# Side-chain replacements in a minibinder against a biotin-lipoyl-like domain protein

A site that joins a greasy helix to a set of β-strands poses two chemical problems at once. The helix offers mostly nonpolar side chains, which must be covered by a surface of matching shape, while an exposed strand edge offers backbone groups that need well-aligned hydrogen-bond partners. The target here, a membrane fusion protein with a biotin-lipoyl-like domain from Piscirickettsiaceae, presents both to an 87-residue minibinder. All structures and binding effects are model predictions, and experiments might show otherwise.

Target sequence: MKTTGWKAIVVMGLCWFSLQAWAAQTIQIGALVSGQVDEVLVQEGDRVEKGQLLLRISHPPFWAKLEAAKAQAAASKARYDDAKIELEQALDLYDRTVTAKRTLDAAQVAHDVAEQTYRKAQADVRYYQGWAGYYRIKAPVAATVSAIKTPKGATVFKEHTPMLELTPE

Starting binder: SLHGLPLPPYYHDPYLDEFYNFLTEELAIAEKMAADPELAAKYDGEEVEITEEIFDPIREMMRKRFPDPYADKLIELLDKIEALVLQ

The two are predicted to dock like this:
Amino acid sequence: MKTTGWKAIVVMGLCWFSLQAWAAQTIQIGALVSGQVDEVLVQEGDRVEKGQLLLRISHPPFWAKLEAAKAQAAASKARYDDAKIELEQALDLYDRTVTAKRTLDAAQVAHDVAEQTYRKAQADVRYYQGWAGYYRIKAPVAATVSAIKTPKGATVFKEHTPMLELTPE
Amino acid sequence: SLHGLPLPPYYHDPYLDEFYNFLTEELAIAEKMAADPELAAKYDGEEVEITEEIFDPIREMMRKRFPDPYADKLIELLDKIEALVLQ
């Protein structure tokens, strides 16, 4: 099929730039959390698959905070579940003209506070879970390990301490 | 972050920025040429067969070379360029 010259220019540029992507460019993996390298699971020259665990960073205070957040979420859920039952009972009694509106209003406030306390506790768990991945370093693409800059026992700092270099396939 | 794309927190690939910028520029050129046949006619040259077979290896390379959220964005740009070139 015939095509215009500008189409050929665009396609040749794409092909050229794509060939440059096959050229050896290393990917640098650095620390965004502080801690100590606990385990290096690969060696220089190893071929790694996408998602393969490469390195773990130890920072026990972080895991303690995550567990505390989970415990608080569990406690807050229990309080919220109880407040839901109490509100349901207060609504039923109020509808039967057995209890005062003030008593119903108090149960409603307690329920609303417990609900928001639980939602905050859930958000705190999600916050720490979002950080947990930074302690377990995985290969973003299939690659060969070109360099390991942080052996087991090395201290890393959250300002992009270099840890690994990978050469993509 | 790369042009609004999230970056992995421990990942740095300087080629990703270059490729994204290049694709954005190529898309702009293709859009301009598709919209202006008189301008496009100034670039008439030798006949070259262009089929989707040229784009498929590029798309596959993008999936292998770059992490999925970035590969998806690059492929989105490539697909737009392909549509303009193959029309």
């Amino acid at each position: 099929m015939k095509t215009t010259g500008w189409k050929a220019i665009v396609v040749m540029g794409l092909c050229w730039f794509s060939l440059q992507a096959w050229a050896a460019q290393t990917i640098q993996i650095g620390a965004l959390v502080s801690g100590q390298v606990d385990e290096v699971l690969v060696q220089e020259g190893d071929r790694v698959e996408k998602g393969q665990l490469l390195l773990r960073i130890s920072h026990p205070p972080f895991w303690a905070k995550l567990e505390a957040a989970k415990a608080q979420a569990a406690a807050s859920k229990a309080r919220y579940d109880d407040a839901k039952i109490e509100l349901e009972q207060a609504l039923d009694l109020y509808d039967r003209t057995v209890t005062a509106k003030r008593t119903l209003d108090a149960a409603q406030v307690a329920h609303d506070v417990a609900e928001q306390t639980y939602r905050k506790a859930q958000a705190d768990v999600r916050y720490y879970q979002g950080w947990a991945g930074y302690y377990r370093i995985k290969a973003p693409v299939a690659a060969t390990v070109s360099a390991i800059k942080t052996p087991k026992g090395a201290t890393v700092f959250k300002e992009h301490t270099p840890m690994l270099e990978l050469t993509p396939e | 972050s790369l042009h609004g794309l999230p970056l992995p927190p421990y990942y740095h690939d300087p080629y990703l920025d270059e490729f994204y910028n290049f694709l954005t520029e190529e898309l702009a050129i293709a859009e301009k040429m598709a919209a202006d046949p008189e301008l496009a006619a100034k670039y008439d040259g030798e006949e070259v067969e262009i089929t989707e077979e040229i784009f498929d290896p590029i798309r596959e390379m993008m999936r292998k070379r770059f992490p999925d959220p970035y590969a998806d964005k690059l492929i989105e740009l490539l697909d737009k360029i392909e549509a303009l070139v193959l029309q």

In the starting model, the binder's helices enclose the target's N-terminal helix from Trp6 to Trp22, and a short binder strand pairs with target Gln28 and Gly30. Each variant is built on the best design so far, called the current lead, and compared with it.

## 1. F22N

The binder bearing F22N is predicted to perform like the starting design, which remains the lead. Phe22, in the binder's first helix, lies against target Gly13, Leu14 and Phe17, whereas the smaller, polar Asn keeps only Phe17. Binder Glu26 now meets target Val10 and Leu14, which may make up for the missing ring.

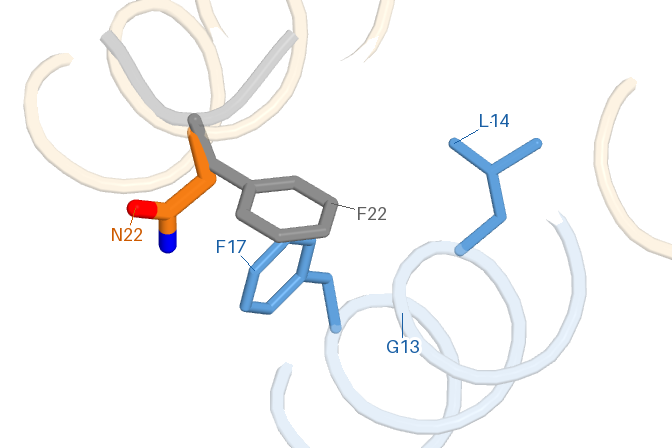
F22N beside target Gly13, Leu14 and Phe17, with the old side chain gray, the new one orange and target residues blue. Dashes in these pictures mark polar contacts in a single prediction; some don't hold up in repeat predictions, and the text doesn't count them.

## 2. P67I

For P67I, the binding outlook is likely negative, and the replacement is dropped. Pro67, in the loop before the binder's fourth helix, rests on target Pro140 and Val141, while Ile reaches only Pro140. Proline's ring restricts the backbone, so it may hold this loop in a shape that fits the target.

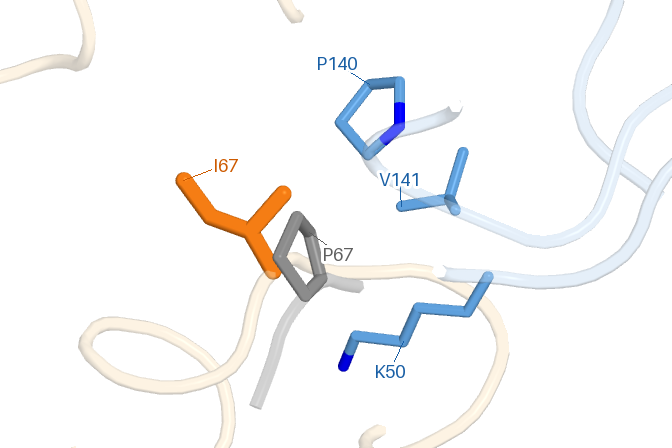
P67I with target Lys50, Pro140 and Val141.

## 3. E26K

With E26K, the predicted hold of the binder on the target is essentially unchanged, and the lead stands. Glu26 of the first helix only grazes target Val10, and Lys makes fuller contact with it. A nonpolar partner offers no charge to pair with, which may explain why reversing the charge matters so little.

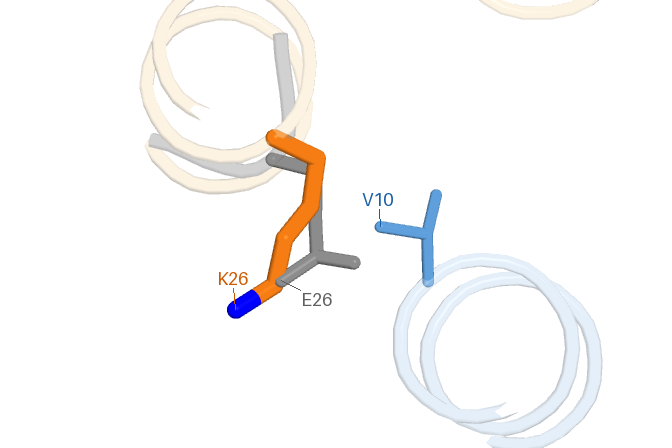
E26K next to target Val10.

## 4. P8R

P8R modifies the binder's N-terminal loop, and the predicted affinity rises. Pro8 has no lasting contact with the target. Arg lies along target Gly133 and Tyr134 and hydrogen-bonds to the backbone of Gly130. The gain plausibly comes from engaging a patch that this position had left unused. This variant becomes the lead.

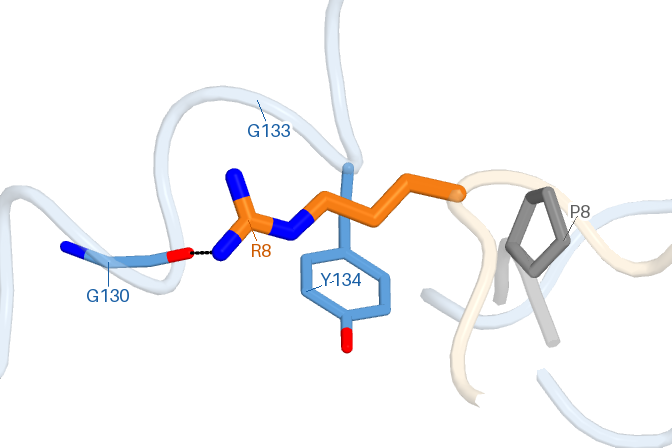
P8R with target Gly130, Gly133 and Tyr134.

## 5. R8P and F22L

Adding R8P and F22L to the binder should make binding weaker, so neither is kept. Restoring Pro8 gives up the contacts with target Gly130, Gly133 and Tyr134 for a glancing touch on Leu32. Leu22 retains target Leu14 and Phe17 but loses Gly13. Undoing the previous gain could account for the decline, and the effect of Leu22 is not isolated.

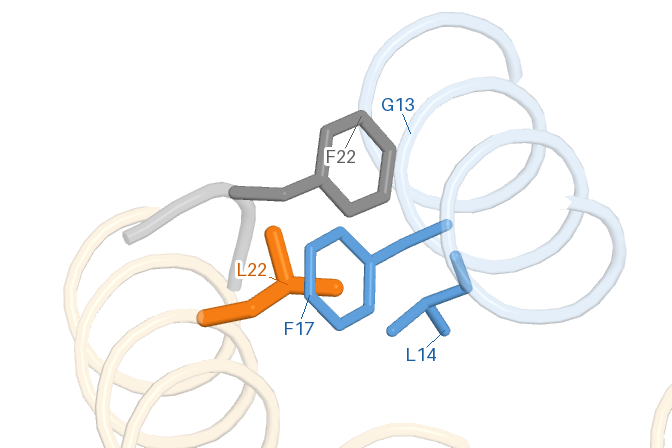
F22L with target Gly13, Leu14 and Phe17.

## 6. R65K

With R65K, the binder likely ranks far below the current lead, and Arg is retained. Arg65, in the third helix, lies against target Pro168. Lys leaves it, meeting Trp22 and hydrogen-bonding to the backbone of Glu169. Since both residues are positive, the flat guanidinium group and longer reach of Arg may be what matters, although the contacts alone do not explain so large a loss.

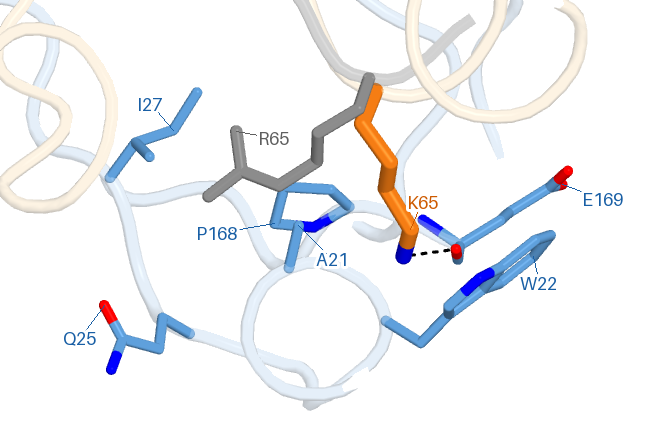
R65K among target residues including Trp22, Pro168 and Glu169.

## 7. I29M

The binder bearing I29M is expected to match the current lead, which stays in place. Binder Ile29, in the first helix, brushes target Val10. The more flexible Met extends to Trp6 and Ile9 as well, but all these contacts are light and apparently add little buried surface.

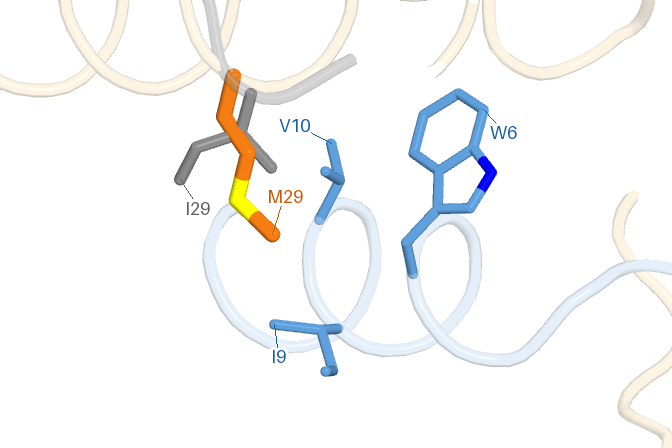
I29M near target Trp6, Ile9 and Val10.

## 8. E26R and Q87E

For E26R with Q87E, the binding outlook is likely negative, and both are set aside. Arg26 keeps the contact that Glu makes with target Val10 in this lead and adds Leu14. At the binder's C-terminus, Glu87 preserves the backbone hydrogen bond to target Lys7. Elsewhere, binder Phe55 loses target Leu14, and binder Tyr15 loses its hydrogen bond to the backbone of target Phe17. These shifts may contribute, but neither replacement can be singled out.

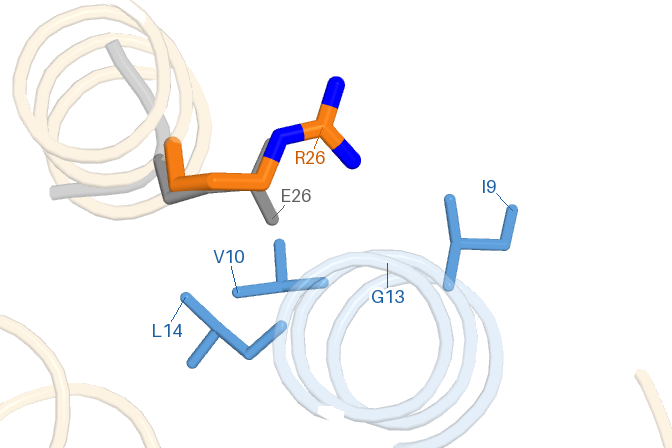
E26R with target Ile9, Val10, Gly13 and Leu14.

## 9. R8M and P67L

With R8M and P67L, the predicted hold on the target loosens greatly, and the lead is unchanged. In the lead, Arg8 engages target Gly130, Gly133 and Tyr134, and Pro67 covers target Pro140 and Val141. The variant cannot be placed reliably on the target, so its contacts are unknown. The result agrees with the earlier cost of replacing Pro67, but Met8 may share the responsibility.

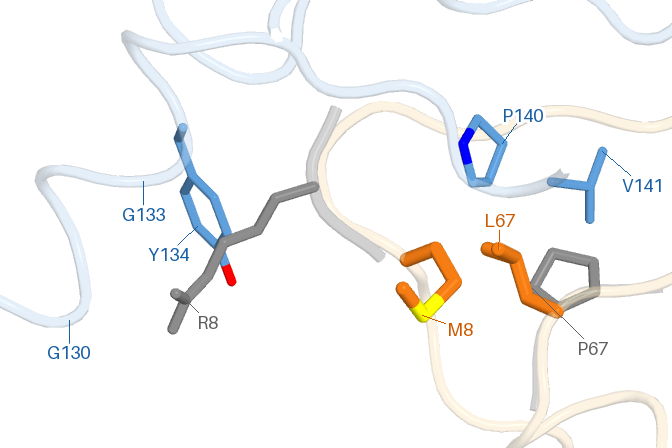
R8M and P67L with target Gly130, Gly133, Tyr134, Pro140 and Val141.

## 10. P9Q and F22N

P9Q and F22N modify the binder together, and its computed affinity rises. In the lead, Pro9 sits just before the binder's strand and touches target Ile29 and Ile137. Gln keeps Ile137 and hydrogen-bonds to the backbone of Lys138, which proline, lacking a donor, cannot do. Asn22 again retains only target Phe17, while binder Glu26 gains Leu14 and Phe17.

F22N alone was neutral in the starting design, which hints at Gln9 as the source of the gain, but P9Q is not tested alone. Both replacements are carried forward.

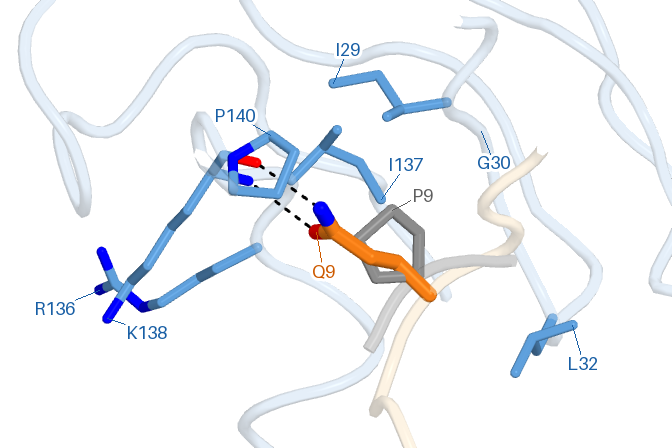
P9Q among target residues including Ile29, Ile137 and Lys138.

## 11. D13L

Adding D13L should weaken binding, so it is not adopted. Asp13, just after the binder's strand, touches target Ile27, as does Leu. A nonpolar side chain would seem to suit that partner, but nearby contacts shift: binder Gln9 loses both target Ile137 and its hydrogen bond to Lys138, while binder Tyr10 gains Tyr134 and Ile137. This rearrangement may outweigh any local benefit.

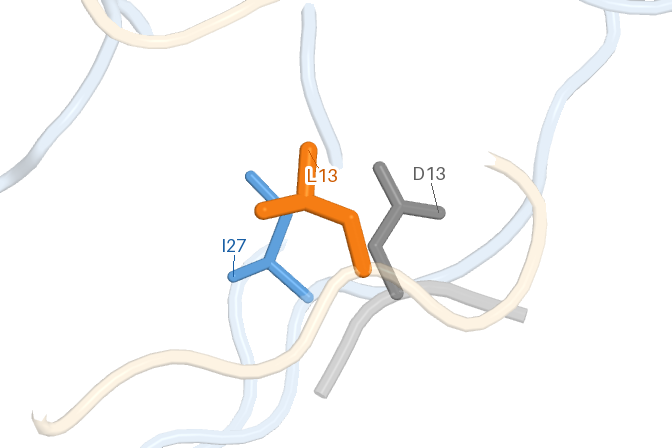
D13L beside target Ile27.

## 12. E49D

With E49D, the binder likely ranks alongside the current lead, which is retained. Glu49, in the loop between the second and third helices, only skims target Met1, and the shorter Asp has no persistent partner. The charge is preserved, and so marginal a contact seems dispensable.

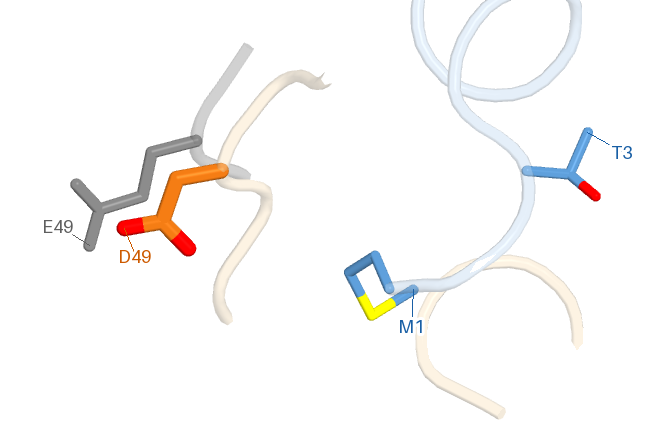
E49D near target Met1 and Thr3.

## 13. R8V

The binder bearing R8V is predicted to perform like the current lead, and Arg8 stays. In this lead, Arg8 rests on target Tyr134 without its earlier hydrogen bond to Gly130, and Val makes the same contact. At least in this background, covering Tyr134 appears to matter more than a positive charge.

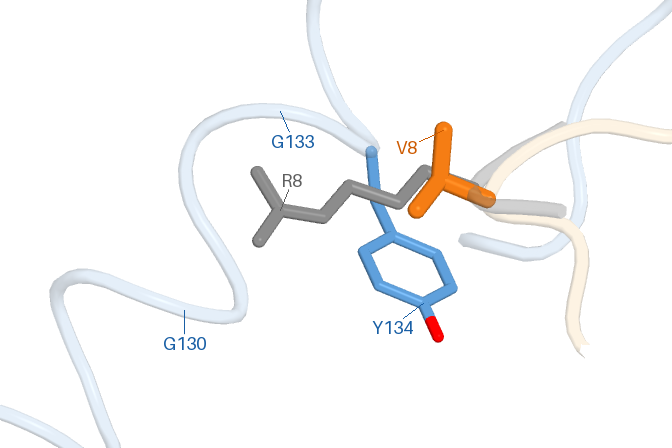
R8V with target Gly130, Gly133 and Tyr134.

## 14. E49N

For E49N, the binding outlook is likely negative, and the replacement is discarded. Like Asp, Asn gives up the faint contact with target Met1, but it also removes the charge. Binder Tyr43 loses its side-chain contacts with target Gly5 and Trp6, and binder Ile50 loses target Thr3. An acidic residue may help position this loop near the target's lysine-bearing N-terminus, though no direct contact at position 49 explains the difference.

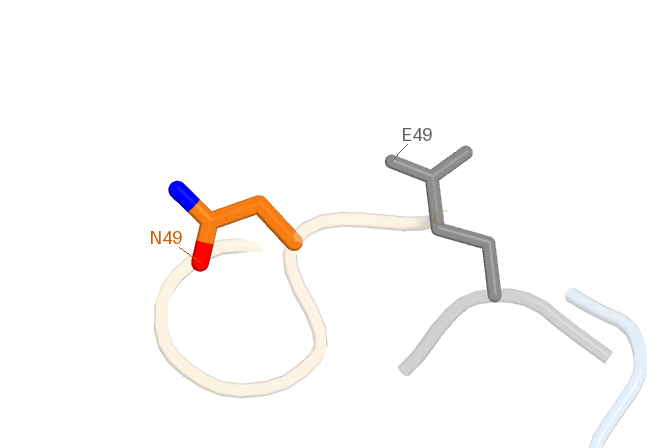
E49N, with the old binder laid onto the new pose and no target residue close enough to be drawn.

## 15. L7K and R65Y

With L7K and R65Y, the modelled hold on the target loosens sharply, and neither is kept. In the lead, binder Leu7 has no stable partner, whereas Arg65 lies on target Pro168 and hydrogen-bonds to the backbone of Ala21. No trustworthy arrangement of the complex emerges for the variant. Losing Arg65 is the likelier cause, given the result for R65K, but Lys7 is not tested separately.

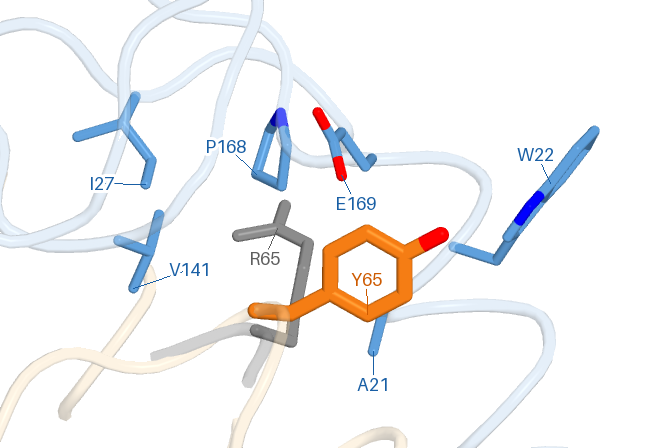
R65Y among target residues including Ala21, Trp22, Pro168 and Glu169.

## 16. D13I

When the binder is modified through D13I, its predicted affinity rises, and this variant becomes the lead. Ile touches target Ile27, just as Asp and Leu do. Here, however, binder Gln9 keeps its contacts and adds target Ile29, Tyr11 regains target Ile27, and the backbone of Leu7 hydrogen-bonds to target Tyr134, although Tyr10 and Glu26 give up some contacts.

Since Leu fared worse, hydrophobicity alone cannot be the reason. The β-branched Ile favors an extended backbone and may better support the neighboring strand.

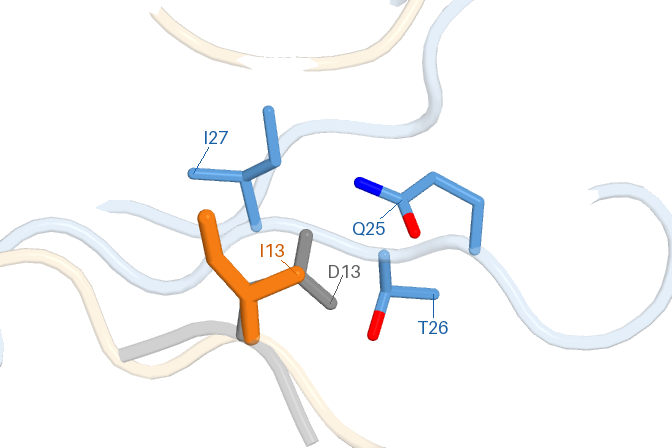
D13I with target Gln25, Thr26 and Ile27.

## 17. M33F

Adding M33F should make binding no different, and Met is retained. Met33, in the first helix, lies against target Trp6, and Phe does the same. Either nonpolar side chain seems able to cover the indole, with no evident advantage from a second aromatic ring.

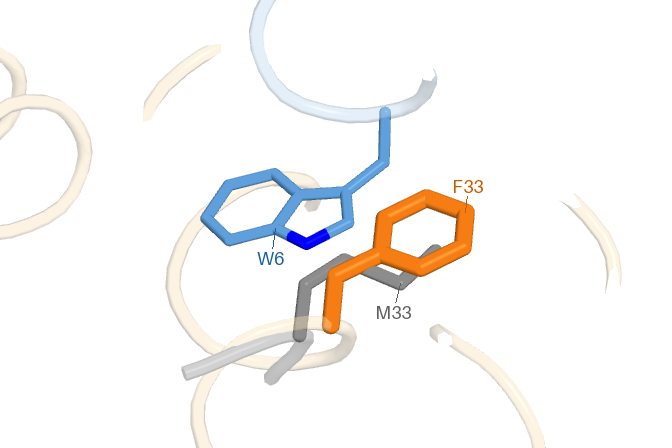
M33F against target Trp6.

## The final design

The best design is variant 16, which carries P8R, P9Q, D13I and F22N. It is predicted to bind far better than the starting design, and its interface is modelled with confidence.

Final binder: SLHGLPLRQYYHIPYLDEFYNNLTEELAIAEKMAADPELAAKYDGEEVEITEEIFDPIREMMRKRFPDPYADKLIELLDKIEALVLQ

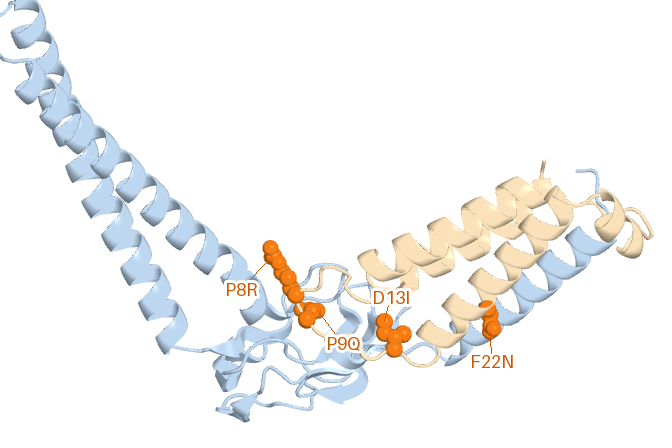
The whole final complex, with the target pale blue, the binder pale orange and the side chains that differ from the start as orange spheres.

## What the predictions favor

Along the target's N-terminal helix, the models show a largely nonpolar cover. Binder Met33 and Tyr43 meet Trp6, Ile50 and Ile54 meet Val11, and Phe55, Ile58 and Leu78 surround Leu14. Polar anchors include the backbone of binder Val85 and Gln87 with target Lys7, and a salt bridge from binder Asp68 to target Lys50. Most of these positions are untested, and the single replacements tried at binder positions 22, 26, 29 and 33 make little predicted difference.

The predicted gains all involve the segment around binder Tyr10 to His12, which pairs with the target's strand. The favored side chains are one that covers target Tyr134 at position 8 (Arg or Val), probably a hydrogen-bond donor such as Gln at position 9 for the backbone of target Lys138, and β-branched Ile at position 13 against target Ile27.

The predictions also favor keeping binder Arg65 beside target Trp22 and Pro168, binder Pro67 against target Pro140, and an acidic residue at position 49. They argue against Pro at 8, Leu at 13, Asn at 49, Ile at 67 and especially Lys at 65. At this site, a replacement of similar charge or hydrophobicity is not necessarily a safe one.